User: The target is ATP-citrate synthase/succinyl-CoA ligase C-terminal domain-containing protein.

Target sequence: MGIIGNGAGLVMTTLDMVARSGGKPANFLDIGGGAKAEVMYKSLTFVARDPQVKGILVNIFGGITRGEEVAKGVIMAQAELPKGLPIVVRLSGTGAEEGRALLKDAGLDWGKDMRDASEKIVAAIARTEKGL

Starting binder: MEVTRKELKELLLVLLNFIRSVFGDDNIEESDVEAVLEEINGETWFVVRYGDNFMIGIKVTIIPDN

Co-folded model of the target and the binder:
């Protein structure tokens, strides 16, 4: 699976939580604190090109970059990602509620916290693999 | 990802091009990034850092060149 976060500590903690939840991280990306929708879009499309990536967890703390910008970037990327690729988004901080509303309207899943998001993406990947 | 050390250089160029795209700066060169092999949770990762706030990690298994 792929992991995208905005901060080295957040990304490392997310790696640990995913591994503890039974996930198998293949890559990670720390996009920094100032990323906008375009950077999120580019990041998602890049991470999804790795054939080892069976799903993506996006874990963002909103600050300079608002949660709405993150949500917009995820929605923009969705049209270009492999059909059925699981994506779970966890938003916290500035604009998180607004970002979750956008995700809901687009039919995308989100986690209440880091543990919930990690469990959701691991379960979603497992369901996709079993659907064979 | 199983890679030789030669293939790590090729992977670095792929990651460098992605960094150039993200920052909109075609002048970013290999000398501008830090590329290292790191152990994270008992596994080997190829980690590339640009500036203070951007980092990419790819899980790898290093195999011999020949």
């Amino acid at each position: 699976m792929g992991i995208i976060g905005n901060g080295a500590g957040l990304v490392m903690t997310t790696l640990d939580m995913v591994a503890r939840s039974g996930g198998k991280p293949a890559n990670f990306l720390d996009i920094g604190g100032g990323a906008k929708a375009e950077v999120m879009y580019k990041s998602l499309t890049f991470v999804a090109r790795d054939p080892q990536v069976k799903g993506i967890l996006v874990n963002i703390f909103g600050g300079i970059t608002r949660g709405e910008e993150v949500a917009k970037g995820v929605i923009m990327a969705q049209a270009e990602l492999p059909k059925g690729l699981p994506i779970v988004v966890r938003l916290s901080g500035t604009g998180a509620e607004e970002g979750r509303a956008l995700l809901k309207d687009a039919g995308l899943d989100w986690g209440k916290d880091m543990r919930d998001a990690s469990e959701k993406i691991v379960a979603a990947i497992a369901r996709t693999e079993k659907g064979l | 990802m199983e890679v030789t050390r030669k293939e790590l250089k090729e992977l670095l160029l792929v990651l460098l091009n992605f960094i150039r795209s993200v920052f909109g700066d075609d002048n970013i060169e290999e000398s501008d990034v830090e590329a290292v092999l790191e152990e994270i949770n008992g596994e080997t990762w190829f980690v590339v850092r640009y500036g203070d706030n951007f980092m990419i990690g790819i899980k790898v298994t290093i195999i011999p060149d020949n």

All structures and binding effects here are computed rather than measured.

What does Phe54→Trp do in the binder?

Reply: The modelled interface improves, and this mutant becomes the baseline. Either ring, on strand 4, rests against the target's Leu29 and Ile31, and the binder's Ile56 now also reaches target Phe46. The larger indole probably fills this hydrophobic patch more fully.

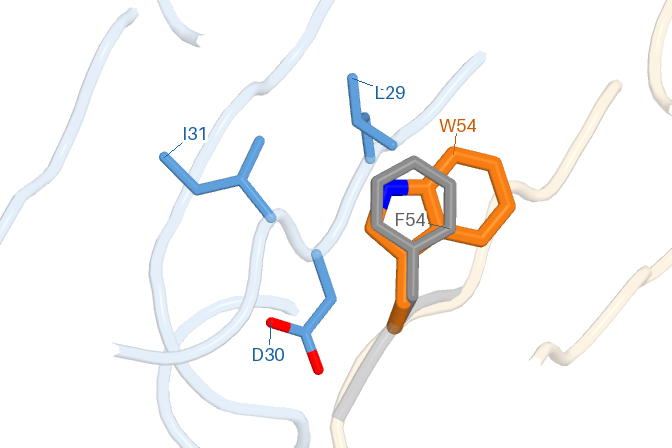
Phe54→Trp, with the old side chain gray, the new one orange, and target Leu29, Asp30 and Ile31 blue. Dashes in these pictures mark polar contacts in a single prediction; the description keeps to bonds found in a majority of the models.

User: What about Asn53→Gly?

Reply: It comes out behind in the prediction. Asn53, in a binder loop, shares a backbone hydrogen bond with target Gly32, whereas glycine only grazes target Asp30. Added flexibility may keep the loop from holding that bond, so Asn53 stays.

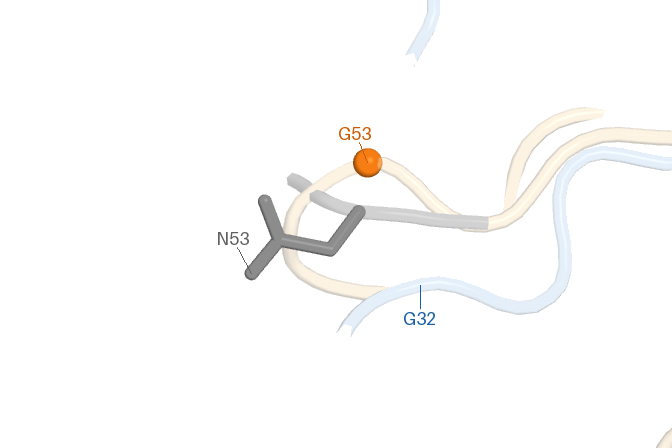
Asn53→Gly beside target Gly32.

User: How do Val14→Tyr, Phe18→Ile and Trp45→His fare together?

Reply: The modelled interface deteriorates sharply. On helix 1, Tyr14 keeps valine's contact with target Phe46, but Ile18 retains only Phe46, giving up Leu29, Lys42 and Ser43. On strand 3, Trp45 covers target Leu15 and Pro25 through Phe28, while His45 meets just Phe28. The binder's Trp54 gains contacts, but hydrogen bonds to target Gly32 and Pro25 disappear. Reduced coverage is a plausible cause, though no single edit can be blamed.

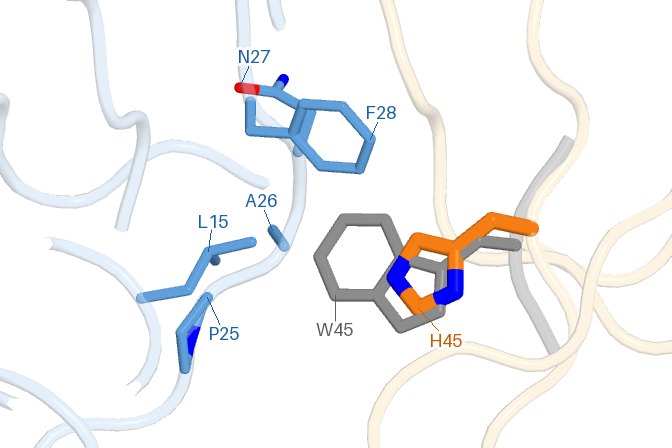
Trp45→His against target Leu15 and Pro25 through Phe28.

User: And Asn41→Gln?

Reply: The prediction is essentially unchanged. In its binder loop, Asn41 only skims target Leu15 and Asp16, while the longer glutamine hydrogen-bonds to Asp16. That bond may merely replace one to water. The baseline keeps asparagine.

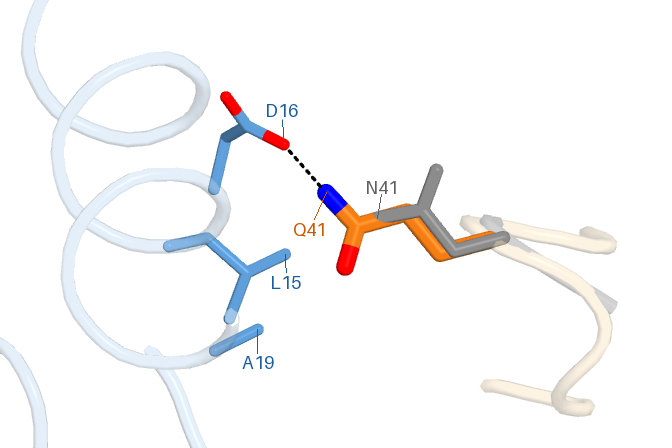
Asn41→Gln near target Leu15, Asp16 and Ala19.

User: What happens with Phe18→Ile, Ser21→Thr and Ile56→Leu?

Reply: This mutant comes out far behind in the prediction. Ile18 again holds only target Phe46. Thr21, on helix 1, leans on target Lys42 without serine's backbone hydrogen bond, and the binder's Trp45 loses target Leu15. On strand 4, Leu56 keeps isoleucine's partners, target Leu29 and Phe46, so suspicion falls more on the helix edits.

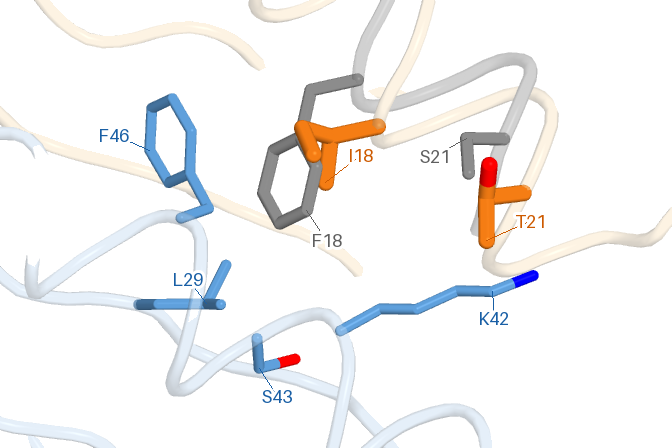
Phe18→Ile and Ser21→Thr with target Leu29, Lys42, Ser43 and Phe46.

User: How does Leu15→Met compare?

Reply: The modelled interface deteriorates. The binder's Leu15, on helix 1, sits against target Phe46, which methionine hardly contacts. Branched leucine seems to fit that ring better than a flexible, unbranched chain, and it stays.

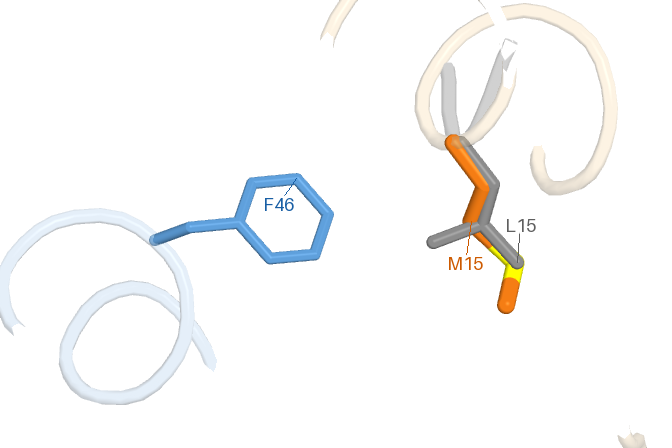
The binder's Leu15→Met beside target Phe46.

User: What about Ser21→Trp, Asn53→Lys and Met55→Arg?

Reply: Together they fall far behind in the prediction. Trp21 adds packing against target Lys42, but Lys53 loses the backbone bond to target Gly32. On strand 4, Met55 nestles against target Ala8, Phe28 and Asp30, whereas arginine keeps only the backbone bond to Asp30. The binder's Val14 also leaves target Phe46. Charged side chains may suit this stretch poorly, although the edits are not separated.

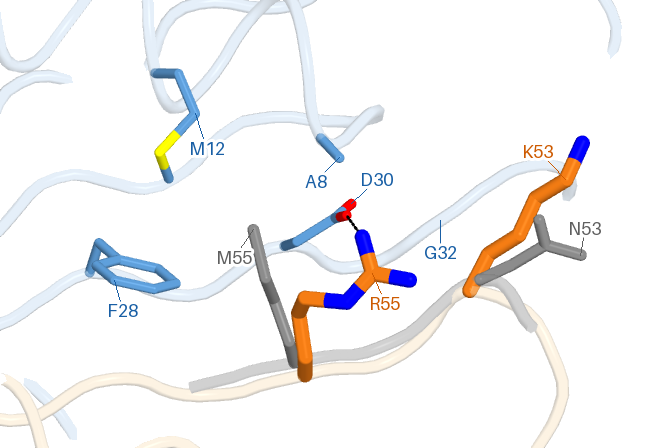
Met55→Arg and Asn53→Lys with target Ala8, Met12, Phe28, Asp30 and Gly32.

User: What does Trp54→Glu do?

Reply: The modelled interface deteriorates greatly, so Trp54 remains. Glutamate scarcely reaches target Leu29 and Ile31, which the indole covers, and the binder's Ile56 loses target Phe46. A carboxylate is probably a poor match for these greasy side chains, especially with the target's acidic Asp30 nearby.

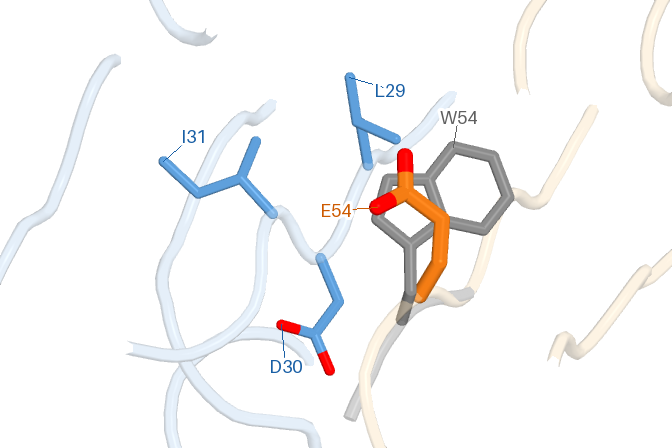
Trp54→Glu beside target Leu29, Asp30 and Ile31.

User: And Ser21→Asp, Ile40→Val and Met55→Ser?

Reply: The combination comes out behind in the prediction. Asp21 gains a salt bridge to target Lys42. However, shortening Ile40 on strand 2 removes its contact with target Phe28, and Ser55 keeps the backbone bond to target Asp30 with none of methionine's packing. Although the binder's Val47 now meets Phe28, the hydrophobic losses appear to outweigh the gains.

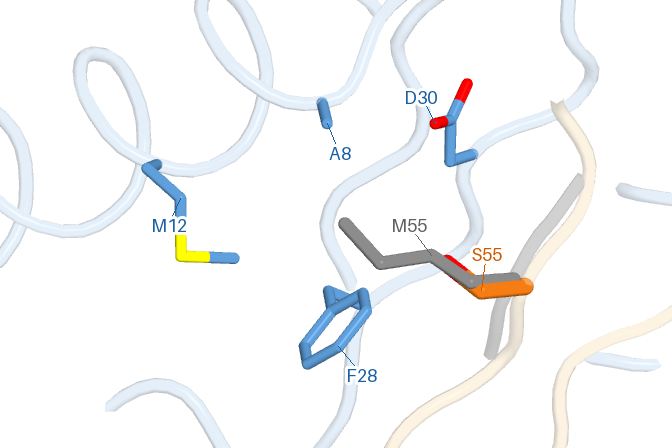
Met55→Ser near target Ala8, Met12, Phe28 and Asp30.

User: How about Phe18→Ile, Ile40→Val and Ile58→Tyr?

Reply: Here the modelled interface deteriorates severely. Tyr58, on strand 4, reaches target Asn27 and Phe46, where isoleucine only brushes Ala26 and Asn27. But Ile18 is left with target Phe46 alone, and Val40 lets go of target Phe28. Ile18 recurs in large setbacks, which makes it suspect, though it always comes with other edits.

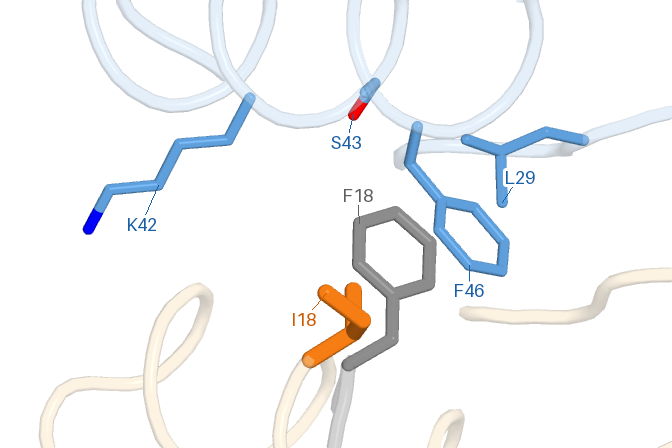
Phe18→Ile facing target Leu29, Lys42, Ser43 and Phe46.

User: What does Met55→Glu do alone?

Reply: It ends up behind in the prediction. Glutamate preserves the contact with target Phe28 and the backbone bond to Asp30, but loses Ala8 and brings its negative charge close to that of Asp30. Repulsion and reduced packing probably both contribute. The baseline still carries only Phe54→Trp.

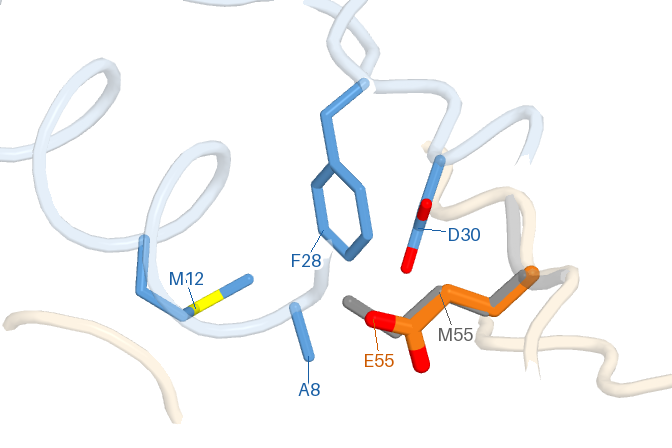
Met55→Glu with target Ala8, Met12, Phe28 and Asp30.

User: What about Val22→Arg, Asn41→Gln and Trp45→Tyr?

Reply: This mutant comes out ahead in the prediction, and all three edits join the baseline. Val22, on helix 1, hardly reaches target Val39, while arginine lies against it and hydrogen-bonds to the target backbone at Ile31 and Gly33. Gln41 settles on target Leu15, and Tyr45 keeps only target Phe28 from tryptophan's broad footprint. Elsewhere, binder Lys59 gains a backbone bond to target Gln52, while binder Phe18 loses target Leu29 and Ser21 its bond to target Lys42.

Arginine's long reach and hydrogen-bond donors suit backbone carbonyls, making it a plausible contributor, particularly as Asn41→Gln alone is neutral. No mutant isolates it, however.

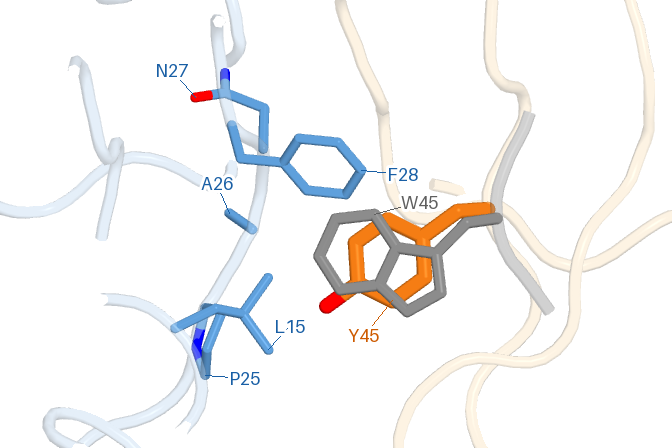
Trp45→Tyr against target Leu15 and Pro25 through Phe28.

User: How do Phe18→Tyr, Val47→Ile and Met55→Ala fare?

Reply: The modelled interface deteriorates relative to the new baseline. Ile47, on strand 3, makes firmer contact with target Phe28, but Tyr18 keeps target Phe46 while losing Lys42. Ala55 retains its backbone bond and gives up methionine's packing against target Ala8, Val11, Phe28 and Asp30. The binder's Arg22 also loses its bond to target Gly33. Uncovering the methionine's patch may explain part of the decline.

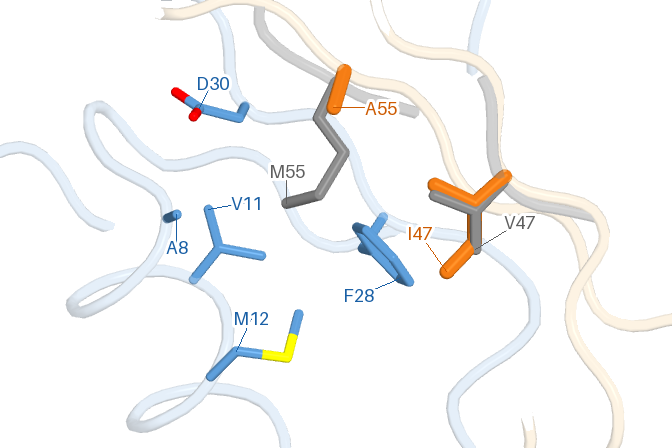
Met55→Ala and Val47→Ile with target Ala8, Val11, Met12, Phe28 and Asp30.

User: And Gln41→Arg?

Reply: It comes out level in the prediction, so Gln41 stays. Arginine keeps target Leu15, extends to Ala19 and forms a salt bridge with Asp16. These added contacts do not explain the lack of gain.

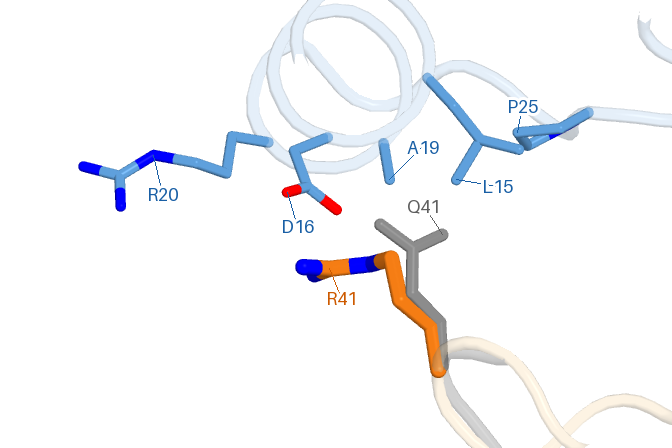
Gln41→Arg near target Leu15, Asp16, Ala19, Arg20 and Pro25.

User: What happens with Phe18→Leu?

Reply: The modelled interface holds about steady, and the baseline keeps Phe18. Leucine maintains contact with target Phe46 but loses Lys42, while hydrogen bonds shift elsewhere. An aromatic ring thus seems dispensable in this baseline, where Phe18 already covers less of the target than at the start.

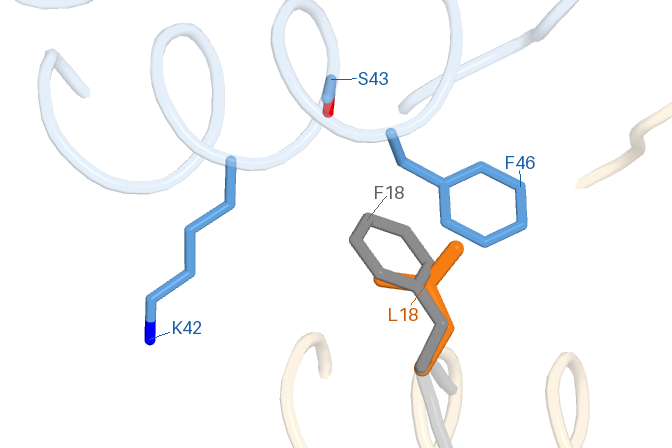
Phe18→Leu beside target Lys42, Ser43 and Phe46.

User: What about Met55→Trp?

Reply: It comes out behind in the prediction. Tryptophan keeps target Ala8, Phe28 and Asp30, trades Val11 for Met12, and adds a hydrogen bond to Asp30. The contacts alone do not account for the result; perhaps a rigid indole fits less comfortably than pliable methionine.

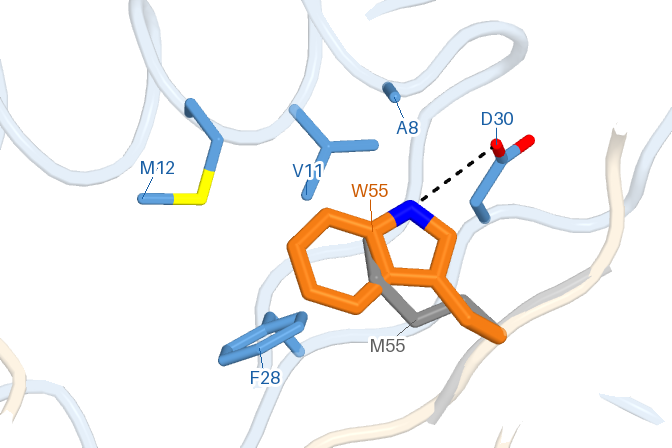
Met55→Trp among target Ala8, Val11, Met12, Phe28 and Asp30.

User: Which design is best overall?

Reply: The baseline carrying Val22→Arg, Asn41→Gln, Trp45→Tyr and Phe54→Trp. It comes out ahead of the starting binder in the prediction, and its interface is modelled with confidence.

Its sequence: MEVTRKELKELLLVLLNFIRSRFGDDNIEESDVEAVLEEIQGETYFVVRYGDNWMIGIKVTIIPDN

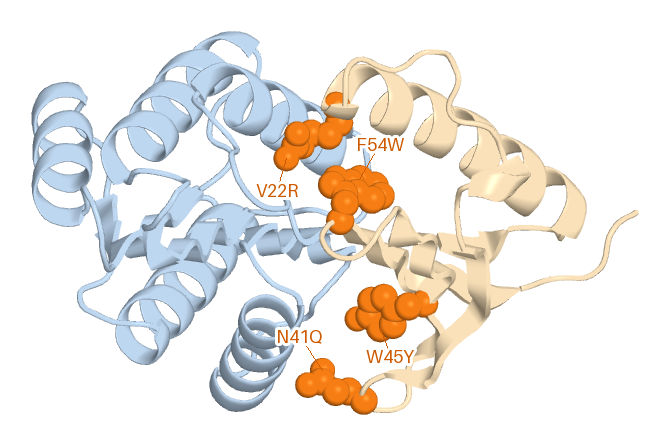
The whole final complex, with the target pale blue, the binder pale orange and the side chains that differ from the start as orange spheres.

User: What does this target want from a binder?

Reply: The predictions favor backbone pairing, with binder residues 53, 55, 57 and 59 bonded to target Gly32, Asp30, Phe28 and Ala26, supported by hydrophobic side chains. That means tryptophan at binder position 54 over target Leu29 and Ile31, flexible methionine at 55 against target Ala8, Val11 and Phe28, and asparagine rather than glycine at 53.

They also favor surrounding target Phe46 with the binder's Val14, Leu15, Ile56 and either phenylalanine or leucine at 18, while binder Ile40 and Tyr45 cover target Phe28. Arginine at binder position 22, reaching the target's loop backbone, is favored in combination with Gln41 and Tyr45.

The predictions argue against glutamate at 54 or 55, tryptophan at 55 and methionine at 15, and less directly against isoleucine at 18 and small residues at 55. An extra hydrogen bond or salt bridge from position 41 to target Asp16 brings no clear predicted gain.